# Substitutions in a minibinder against NifB

The target was the FeMo cofactor biosynthesis protein NifB.

Target sequence: MSFKVAIASSDGENVNQHFGKADHFLIFEIDDGNYKFLESRSIVPSCGGEETIDHTREQTMKLISDVKAVLVSNIGPQPIETLIANNIVPYMTSMNIDDALKELISLKKFKD

Starting binder: NSEEERNYFKAMEMFERMLEDLKKLSDEELDELDALDAGLGFGDDTVYESEEEYLRMLRYVARRIIRRMQREARQQ

Modelled complex:
Amino acid sequence: MSFKVAIASSDGENVNQHFGKADHFLIFEIDDGNYKFLESRSIVPSCGGEETIDHTREQTMKLISDVKAVLVSNIGPQPIETLIANNIVPYMTSMNIDDALKELISLKKFKD
Amino acid sequence: NSEEERNYFKAMEMFERMLEDLKKLSDEELDELDALDAGLGFGDDTVYESEEEYLRMLRYVARRIIRRMQREARQQ
């Protein structure tokens, strides 16, 4: 069984971006305990402000609607509630991408 | 930085158990928990100083989810 994971990374090596500030996500496919990179998906930022933050969050949710998990270096309570409501599990980590994906794959939730 | 900051994956397992446990509580028991968390100032830019602080934020989120589910069930 395979599923997709989104990673907030600016350098392609580490999970290092805040969920609300990331301008792109790296998409990986997890299959049979292995992972492979699929693509980078980009968000088009708009002008600042609270309305802009709400639109960016909405754009992000659409952009990663097909993943089962998202890895970020920081995330607040409202995005977590939204992600969970859409069956996406957020994980907060600052590990490098390889270690983070291996940790994710080891979780009971994803072993099947 | 430290290994403890990178080990927040375990916090999400605890979050899932929080949801299961909170589903068992009455409205009165949930109100008591809300009182214990009153004044927590978690926002999108919060810097969590410890795993314990992150878990307190997750508990708050878990209660919000359960309260929403309860409201939606009553509307049906």

All structures and outcomes here were predicted by computation, and none was measured in an experiment.

Step 1. The binder received two substitutions, Met57 to Gln and Ile65 to Asn. In its third helix, the methionine had rested on target Pro77 and Ile80, and the isoleucine on target Glu81 and Ile84. Computed binding went down, so the starting design remained the running best. Both amides only grazed the target, and binder Arg68 lost its salt bridge to target Glu81. This largely nonpolar patch probably suited hydrophobic partners better.

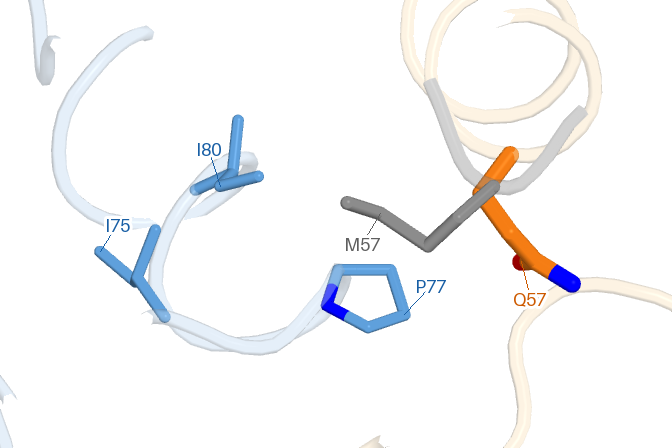
Met57 to Gln near target Pro77 and Ile80, with the old side chain gray, the new one orange and target residues blue. Here and below, any dashes link polar atoms that lie close in one sampled model; the text goes by what most predictions agree on, which may be fewer bonds.

Step 2. Binder Tyr8, which lay against target Met92, became His. Loop residue Asp44, which touched target His18 and Pro79 and formed a salt bridge with target Arg57, became Tyr. Predicted binding was about the same, and neither was kept. The histidine still met target Met92, while the tyrosine kept the backbone hydrogen bond to target His18 and reached target Gly20, Lys21 and Ile53, perhaps offsetting the lost salt bridge.

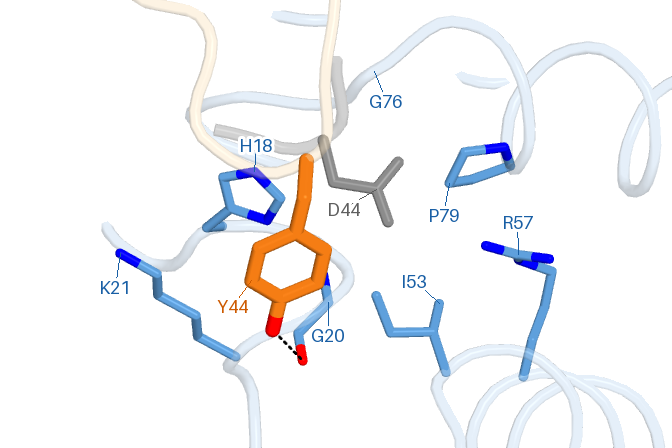
Asp44 to Tyr among target His18, Gly20, Lys21, Ile53 and Arg57.

Step 3. The binder substitutions were Phe15 to Val and Leu58 to Met. The phenylalanine had covered target Ile84, and the leucine had brushed target Ile80. The calculation disfavored the pair, which was dropped. Methionine settled against target Ile80, but valine fell short of the target. Losing the large ring may have cost more than the methionine returned, though neither change was tested alone.

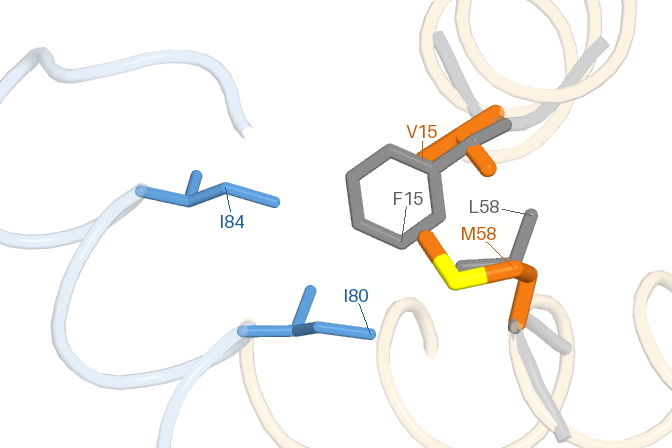
Leu58 to Met and Phe15 to Val beside target Ile80 and Ile84.

Step 4. In the binder's first helix, Phe9 to Ile was paired with Leu22 to Tyr. The phenylalanine had filled a pocket lined by target Leu71, Tyr91, Thr93, Met95, Ala100, Glu103, Leu104 and Leu107, while the leucine had no stable contact. The pair was predicted to improve binding and gave a new running best. Isoleucine gave up target Leu71, Met95 and Leu104, and the tyrosine stayed off the interface. Hydrogen bonds appeared from binder Asn7 to target Thr93 and Glu103, and from binder Glu13 to the backbone of target Lys108. A smaller pocket residue may have let its neighbors sit closer.

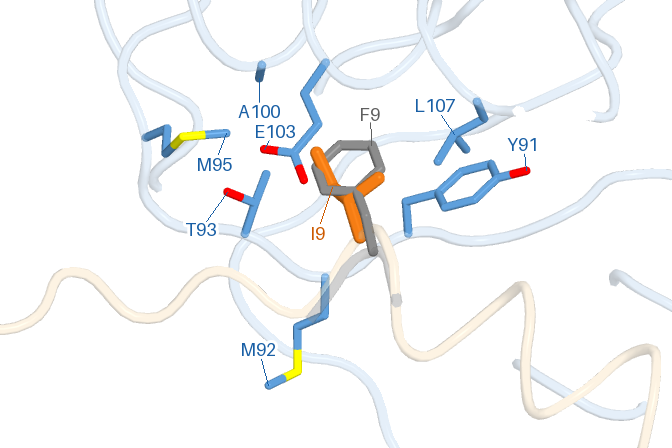
Phe9 to Ile among target Tyr91, Thr93, Ala100, Glu103 and Leu107.

Step 5. Ser2 to Pro and Met69 to Arg altered two binder residues without lasting target contacts. Computed binding went up, and both joined the running best. Proline remained clear of the target and arginine only skimmed target Ile84, so the contacts did not explain the gain.

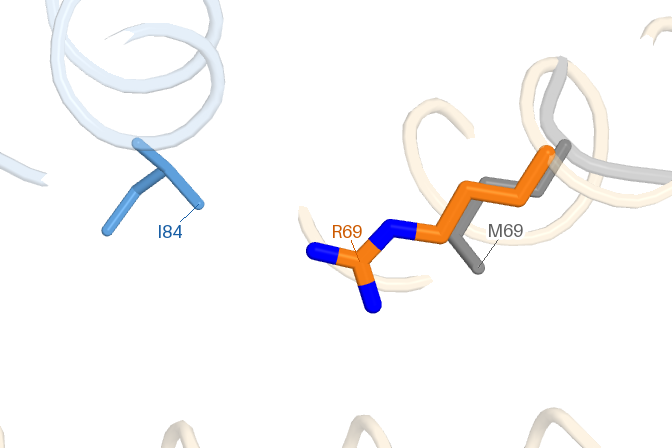
Met69 to Arg near target Ile84.

Step 6. Binder Glu5, which leaned on target Met95, became Lys, and binder Gly43, at the edge of target Gly76 and Pro77, became Thr. The calculation showed no clear preference, and the running best stood. Lysine brushed target Asn14 and Ser94, and threonine stayed as marginal as glycine, suggesting that both positions were peripheral.

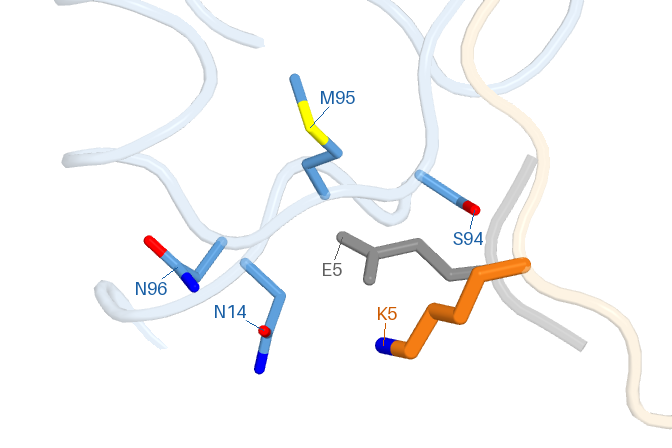
Glu5 to Lys near target Asn14, Ser94 and Met95.

Step 7. The binder took Arg6 to Tyr, Phe15 to Leu, Glu16 to Met and Phe42 to Glu. The arginine's backbone had bonded to target Thr93 and Ser94, the two phenylalanines had covered target Ile84 and Pro77 respectively, and the glutamate had grazed target Lys109. The set was predicted to impair binding and was discarded. Tyrosine kept the backbone bonds and methionine reached target Ile84 and Val89, but leucine made scant contact and the new glutamate no lasting one. Removing two rings from nonpolar surfaces plausibly outweighed the additions.

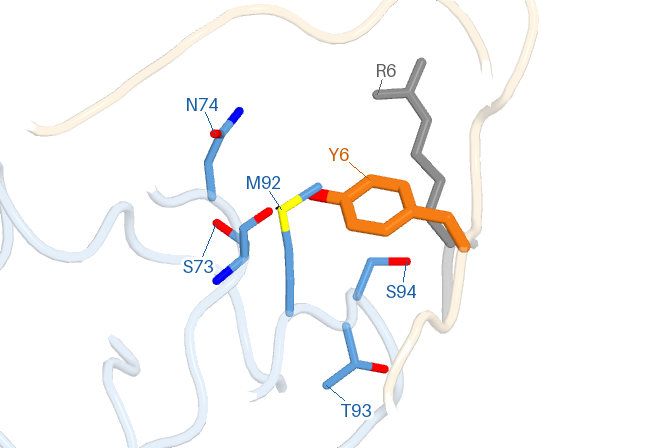
Arg6 to Tyr beside target Ser73, Met92, Thr93 and Ser94.

Step 8. This step combined binder Glu5 to Ile, Ile9 to Leu, Glu13 to Lys and Phe15 to Gly. On the target, the old residues had met, in order, Met95, the Tyr91 pocket, Leu107 with Lys108, and Ile84. Computed binding went down sharply, and nothing was kept. No reliable bound arrangement emerged, so new contacts could not be read. Glycine may have contributed, since it offers no side chain and tends to destabilize helices.

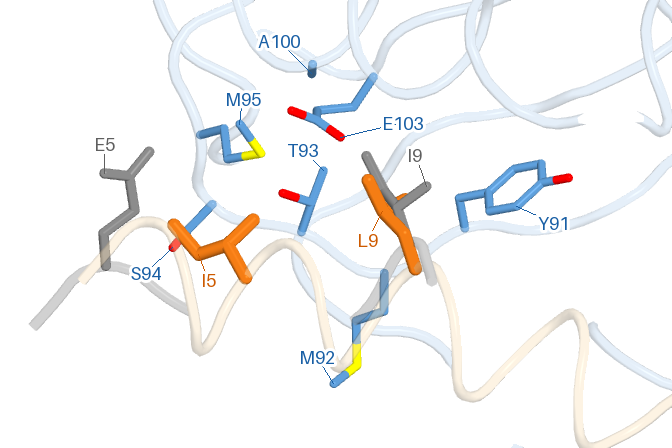
Ile9 to Leu and Glu5 to Ile, with target Tyr91, Thr93, Met95 and Glu103.

Step 9. Binder Arg6 to Trp came with Tyr8 to Leu. Both old residues had used their backbones to bond to target Met92 through Ser94, and the tyrosine also lay on that methionine. The calculation strongly disfavored the pair, leaving the running best in place. Leucine still touched target Met92 but lacked the backbone bond, tryptophan disengaged, and binder Tyr48 lost target Ile75 and Met92. The pairing along the target's strand had apparently come undone.

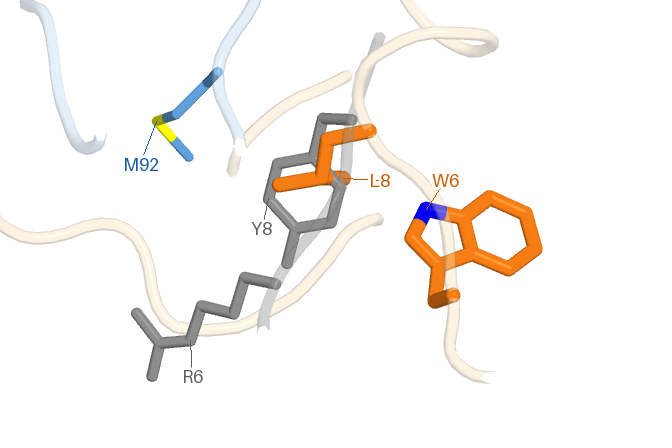
Arg6 to Trp and Tyr8 to Leu near target Met92, with the old binder overlaid on the new pose.

Step 10. The binder substitutions were Tyr8 to Pro, Glu13 to Gln, Phe15 to Tyr and Arg68 to Lys. Their former target partners were, respectively, Met92, Leu107 with Lys108, Ile84, and Glu81. The set was predicted to impair binding greatly and was dropped. The binder could not be placed with confidence. Proline was a reasonable suspect, because it lacks the amide hydrogen and restricts the backbone at a position that had paired with the target.

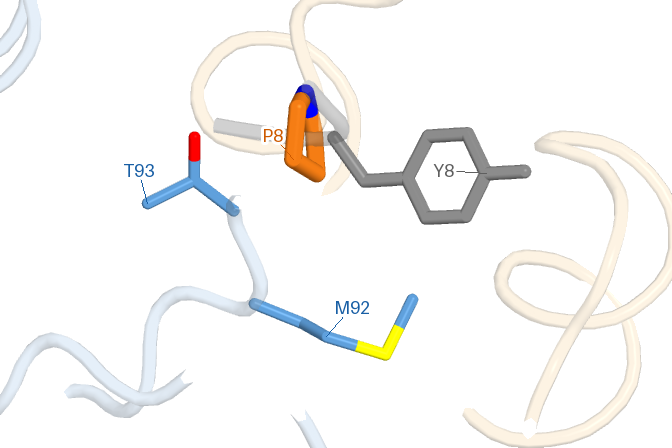
Tyr8 to Pro, with target Met92 and Thr93.

Step 11. Binder Asn7, which hydrogen-bonded to target Thr93 and Glu103, became Arg, and binder Tyr8, on target Met92, again became Leu. Computed binding went down, and neither was retained. Arginine found no stable partner, leucine kept only its packing, and binder Arg6 lost its bonds to target Ser94. The short amide probably fitted this closely paired segment better than a long, charged side chain, although the leucine may have shared the blame.

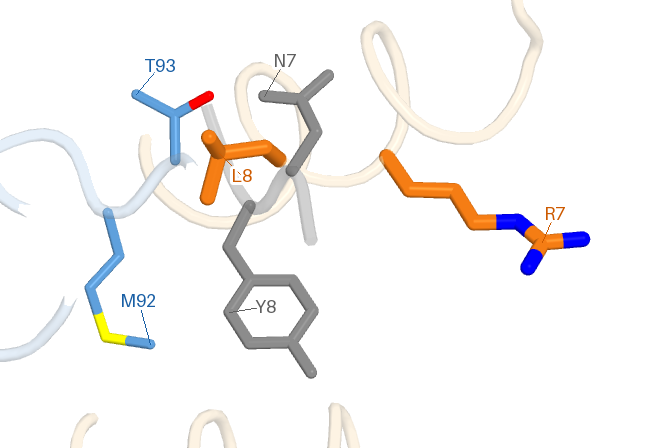
Asn7 to Arg and Tyr8 to Leu near target Met92 and Thr93, with the old binder overlaid on the new pose.

Step 12. Binder Glu5 to Asp and Arg64 to Lys replaced a contact with target Met95 and a salt bridge to target Glu81, respectively. Predicted binding hardly moved, and the running best stayed. Aspartate grazed target Ser94, and lysine touched target Glu81 without the bridge. New backbone hydrogen bonds from binder Glu3 and Glu4 to target Ser94 may have compensated.

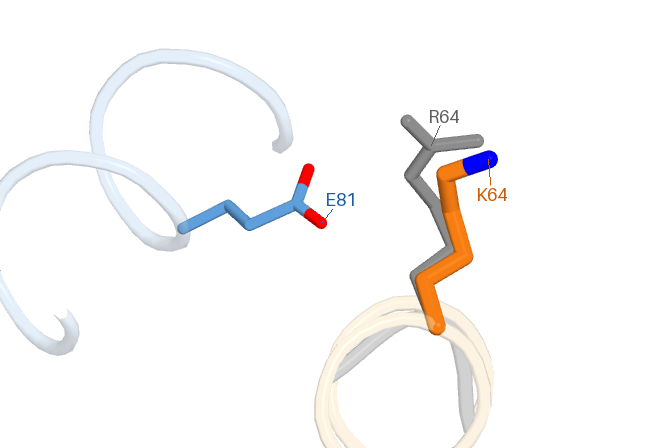
Arg64 to Lys beside target Glu81.

Step 13. The binder received Glu3 to Asp, Gly43 to Thr, Tyr60 to Ile and Gln70 to Arg. The tyrosine had rested on target Pro77, the glycine had brushed target Gly76 and Pro77, and the others lay off the interface. The calculation favored the set, and all four entered the running best. Threonine kept the same light touch and the other three made no lasting contact, leaving the improvement unexplained.

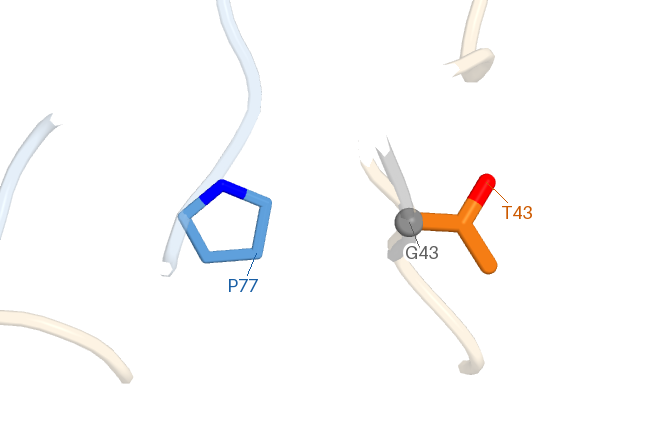
Gly43 to Thr near target Pro77.

Step 14. Binder Asn7 to Gln, Met12 to Phe, Glu13 to Phe and Asp44 to Ser came together. On the target, the asparagine had bonded to Thr93 and Glu103, the methionine had covered Val89 through Tyr91, the glutamate had bonded to Lys108, and the aspartate had paired with Arg57. Computed binding fell steeply, and the set was discarded. Both rings found nonpolar contacts, but those polar links vanished, as did binder Tyr8's backbone bond to target Met92. Added bulk apparently could not replace well-placed polar interactions.

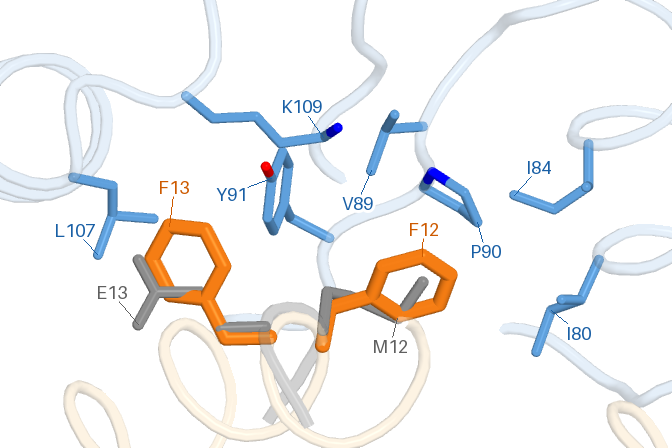
Met12 to Phe and Glu13 to Phe among target Ile84, Val89, Pro90, Tyr91 and Leu107.

Step 15. Binder Leu36, off the interface in the second helix, became Glu, and loop residue Val47, lightly touching target Asn74, became Ile. Computed binding was essentially unchanged, and neither was carried forward. The contacts also stayed the same, consistent with a minor role for both.

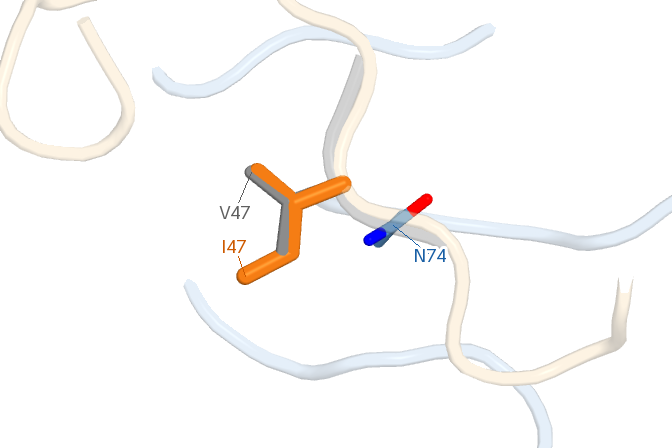
Val47 to Ile near target Asn74.

Step 16. Binder Asp44 to Thr and Arg64 to His replaced the salt-bridge partners of target Arg57 and Glu81. The pair was disfavored by the calculation and set aside. Threonine kept only the backbone bond to target His18, while histidine hydrogen-bonded to target Glu81. Each bridge had been lost without a clear penalty in step 2 or 12, so the cost may have come from losing both with too little compensation.

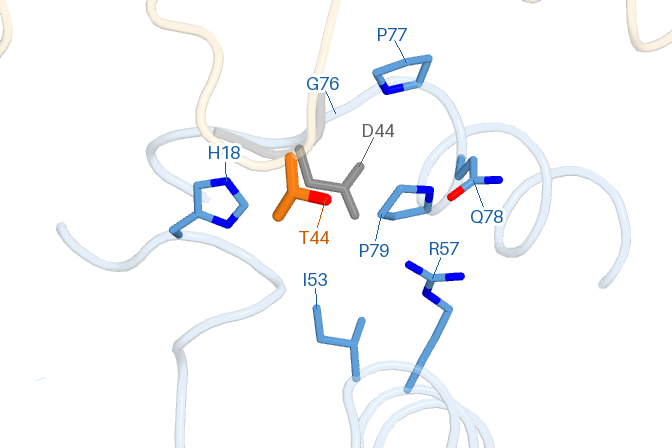
Asp44 to Thr among target His18, Arg57 and Pro79.

Step 17. Binder Phe15 to Val was joined by Arg68 to Gln. The ring had covered target Ile84, and the arginine had formed a salt bridge with target Glu81. Predicted binding held about level, and the running best stood. Both new residues only skimmed those partners. Neither contact seemed essential in this design, a caution against blaming valine alone in step 3.

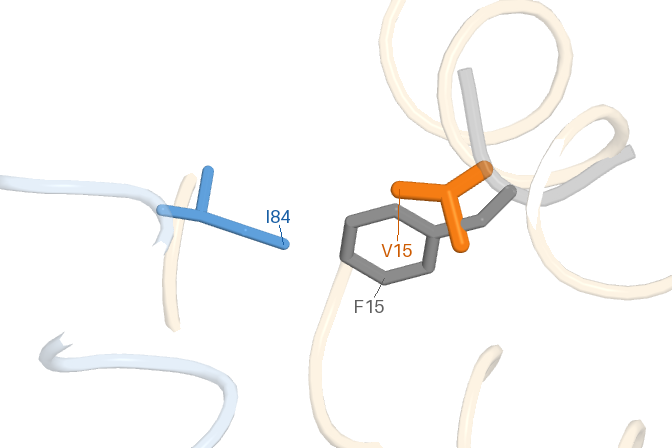
Phe15 to Val beside target Ile84.

Step 18. Binder Met12, spanning target Val89 through Tyr91, became Ile, and binder Tyr48, touching target Asn74, Ile75 and Met92, became Asn. The pair was predicted to impair binding and was not kept. Asparagine added hydrogen bonds to target Asn74, but isoleucine missed target Pro90, and binder Glu13 lost target Leu107 and Lys108. The shorter side chains may have shifted how the binder sat.

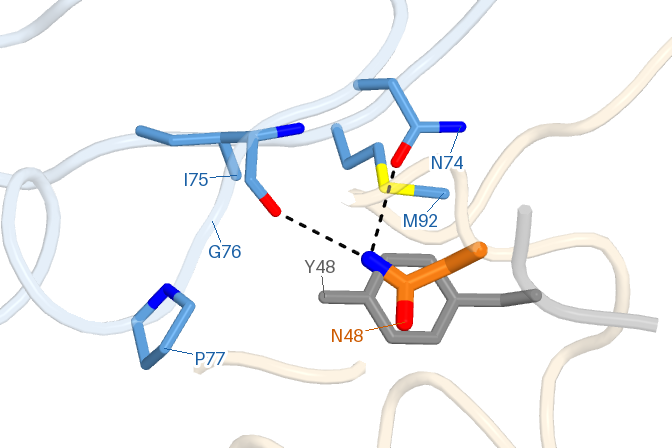
Tyr48 to Asn among target Asn74, Ile75 and Met92.

Step 19. The binder took Ile9 to Leu, Thr43 to Val, Val61 to Ala and Arg69 to Met. The isoleucine had occupied the target's Tyr91 pocket, the old valine had rested on target Pro77 and Ile80, and the other two made only glancing contacts. Computed binding went down by a wide margin, and the set was rejected. Leucine traded target Ala100 and Leu107 for Leu104, alanine lost target Ile80, the new valine stayed marginal and methionine disengaged. A poorer fit at two hydrophobic sites was a likely cause.

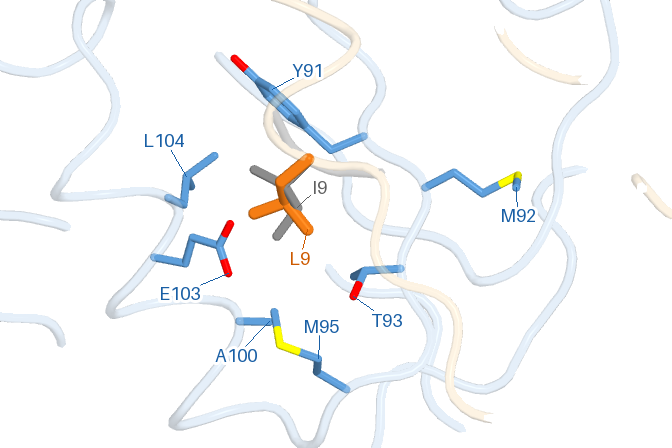
Ile9 to Leu among target Tyr91, Thr93, Ala100, Glu103 and Leu104.

The best design overall came from step 13. It carried Ser2 to Pro, Glu3 to Asp, Phe9 to Ile, Leu22 to Tyr, Gly43 to Thr, Tyr60 to Ile, Met69 to Arg and Gln70 to Arg. Its predicted binding was far better than the starting design's, and its interface was modelled with confidence.

Final binder: NPDEERNYIKAMEMFERMLEDYKKLSDEELDELDALDAGLGFTDDTVYESEEEYLRMLRIVARRIIRRRRREARQQ

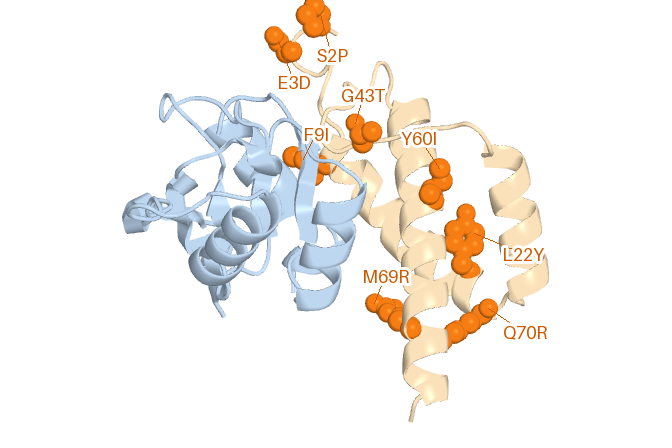
The final complex, with the target pale blue, the binder pale orange and side chains that differ from the start as orange spheres.

The predictions favored a binder whose residues 6 to 8 lay along target Met92 through Ser94, with backbone bonds from Arg6 and Tyr8 and a short amide at Asn7. They also favored fitted hydrophobic side chains on the binder: Ile9 in the target's Tyr91 pocket, Met12 across target Val89 through Tyr91, Tyr48 on target Met92, and Phe42, Met57, Val61 and Ile65 along target Pro77, Ile80 and Ile84. Around these, acidic binder Asp44 matched target Arg57, basic binder Arg64 matched target Glu81, and binder Glu13 bonded to the target's backbone.

The calculation disfavored designs that disturbed the backbone pairing, put proline or glycine into the first helix, placed polar or very small residues on the hydrophobic patch, or removed the charges at binder positions 44 and 64 together. Because every step changed several residues, and two of the gains had no clear explanation in the contacts, these preferences remained inferences about combinations of substitutions.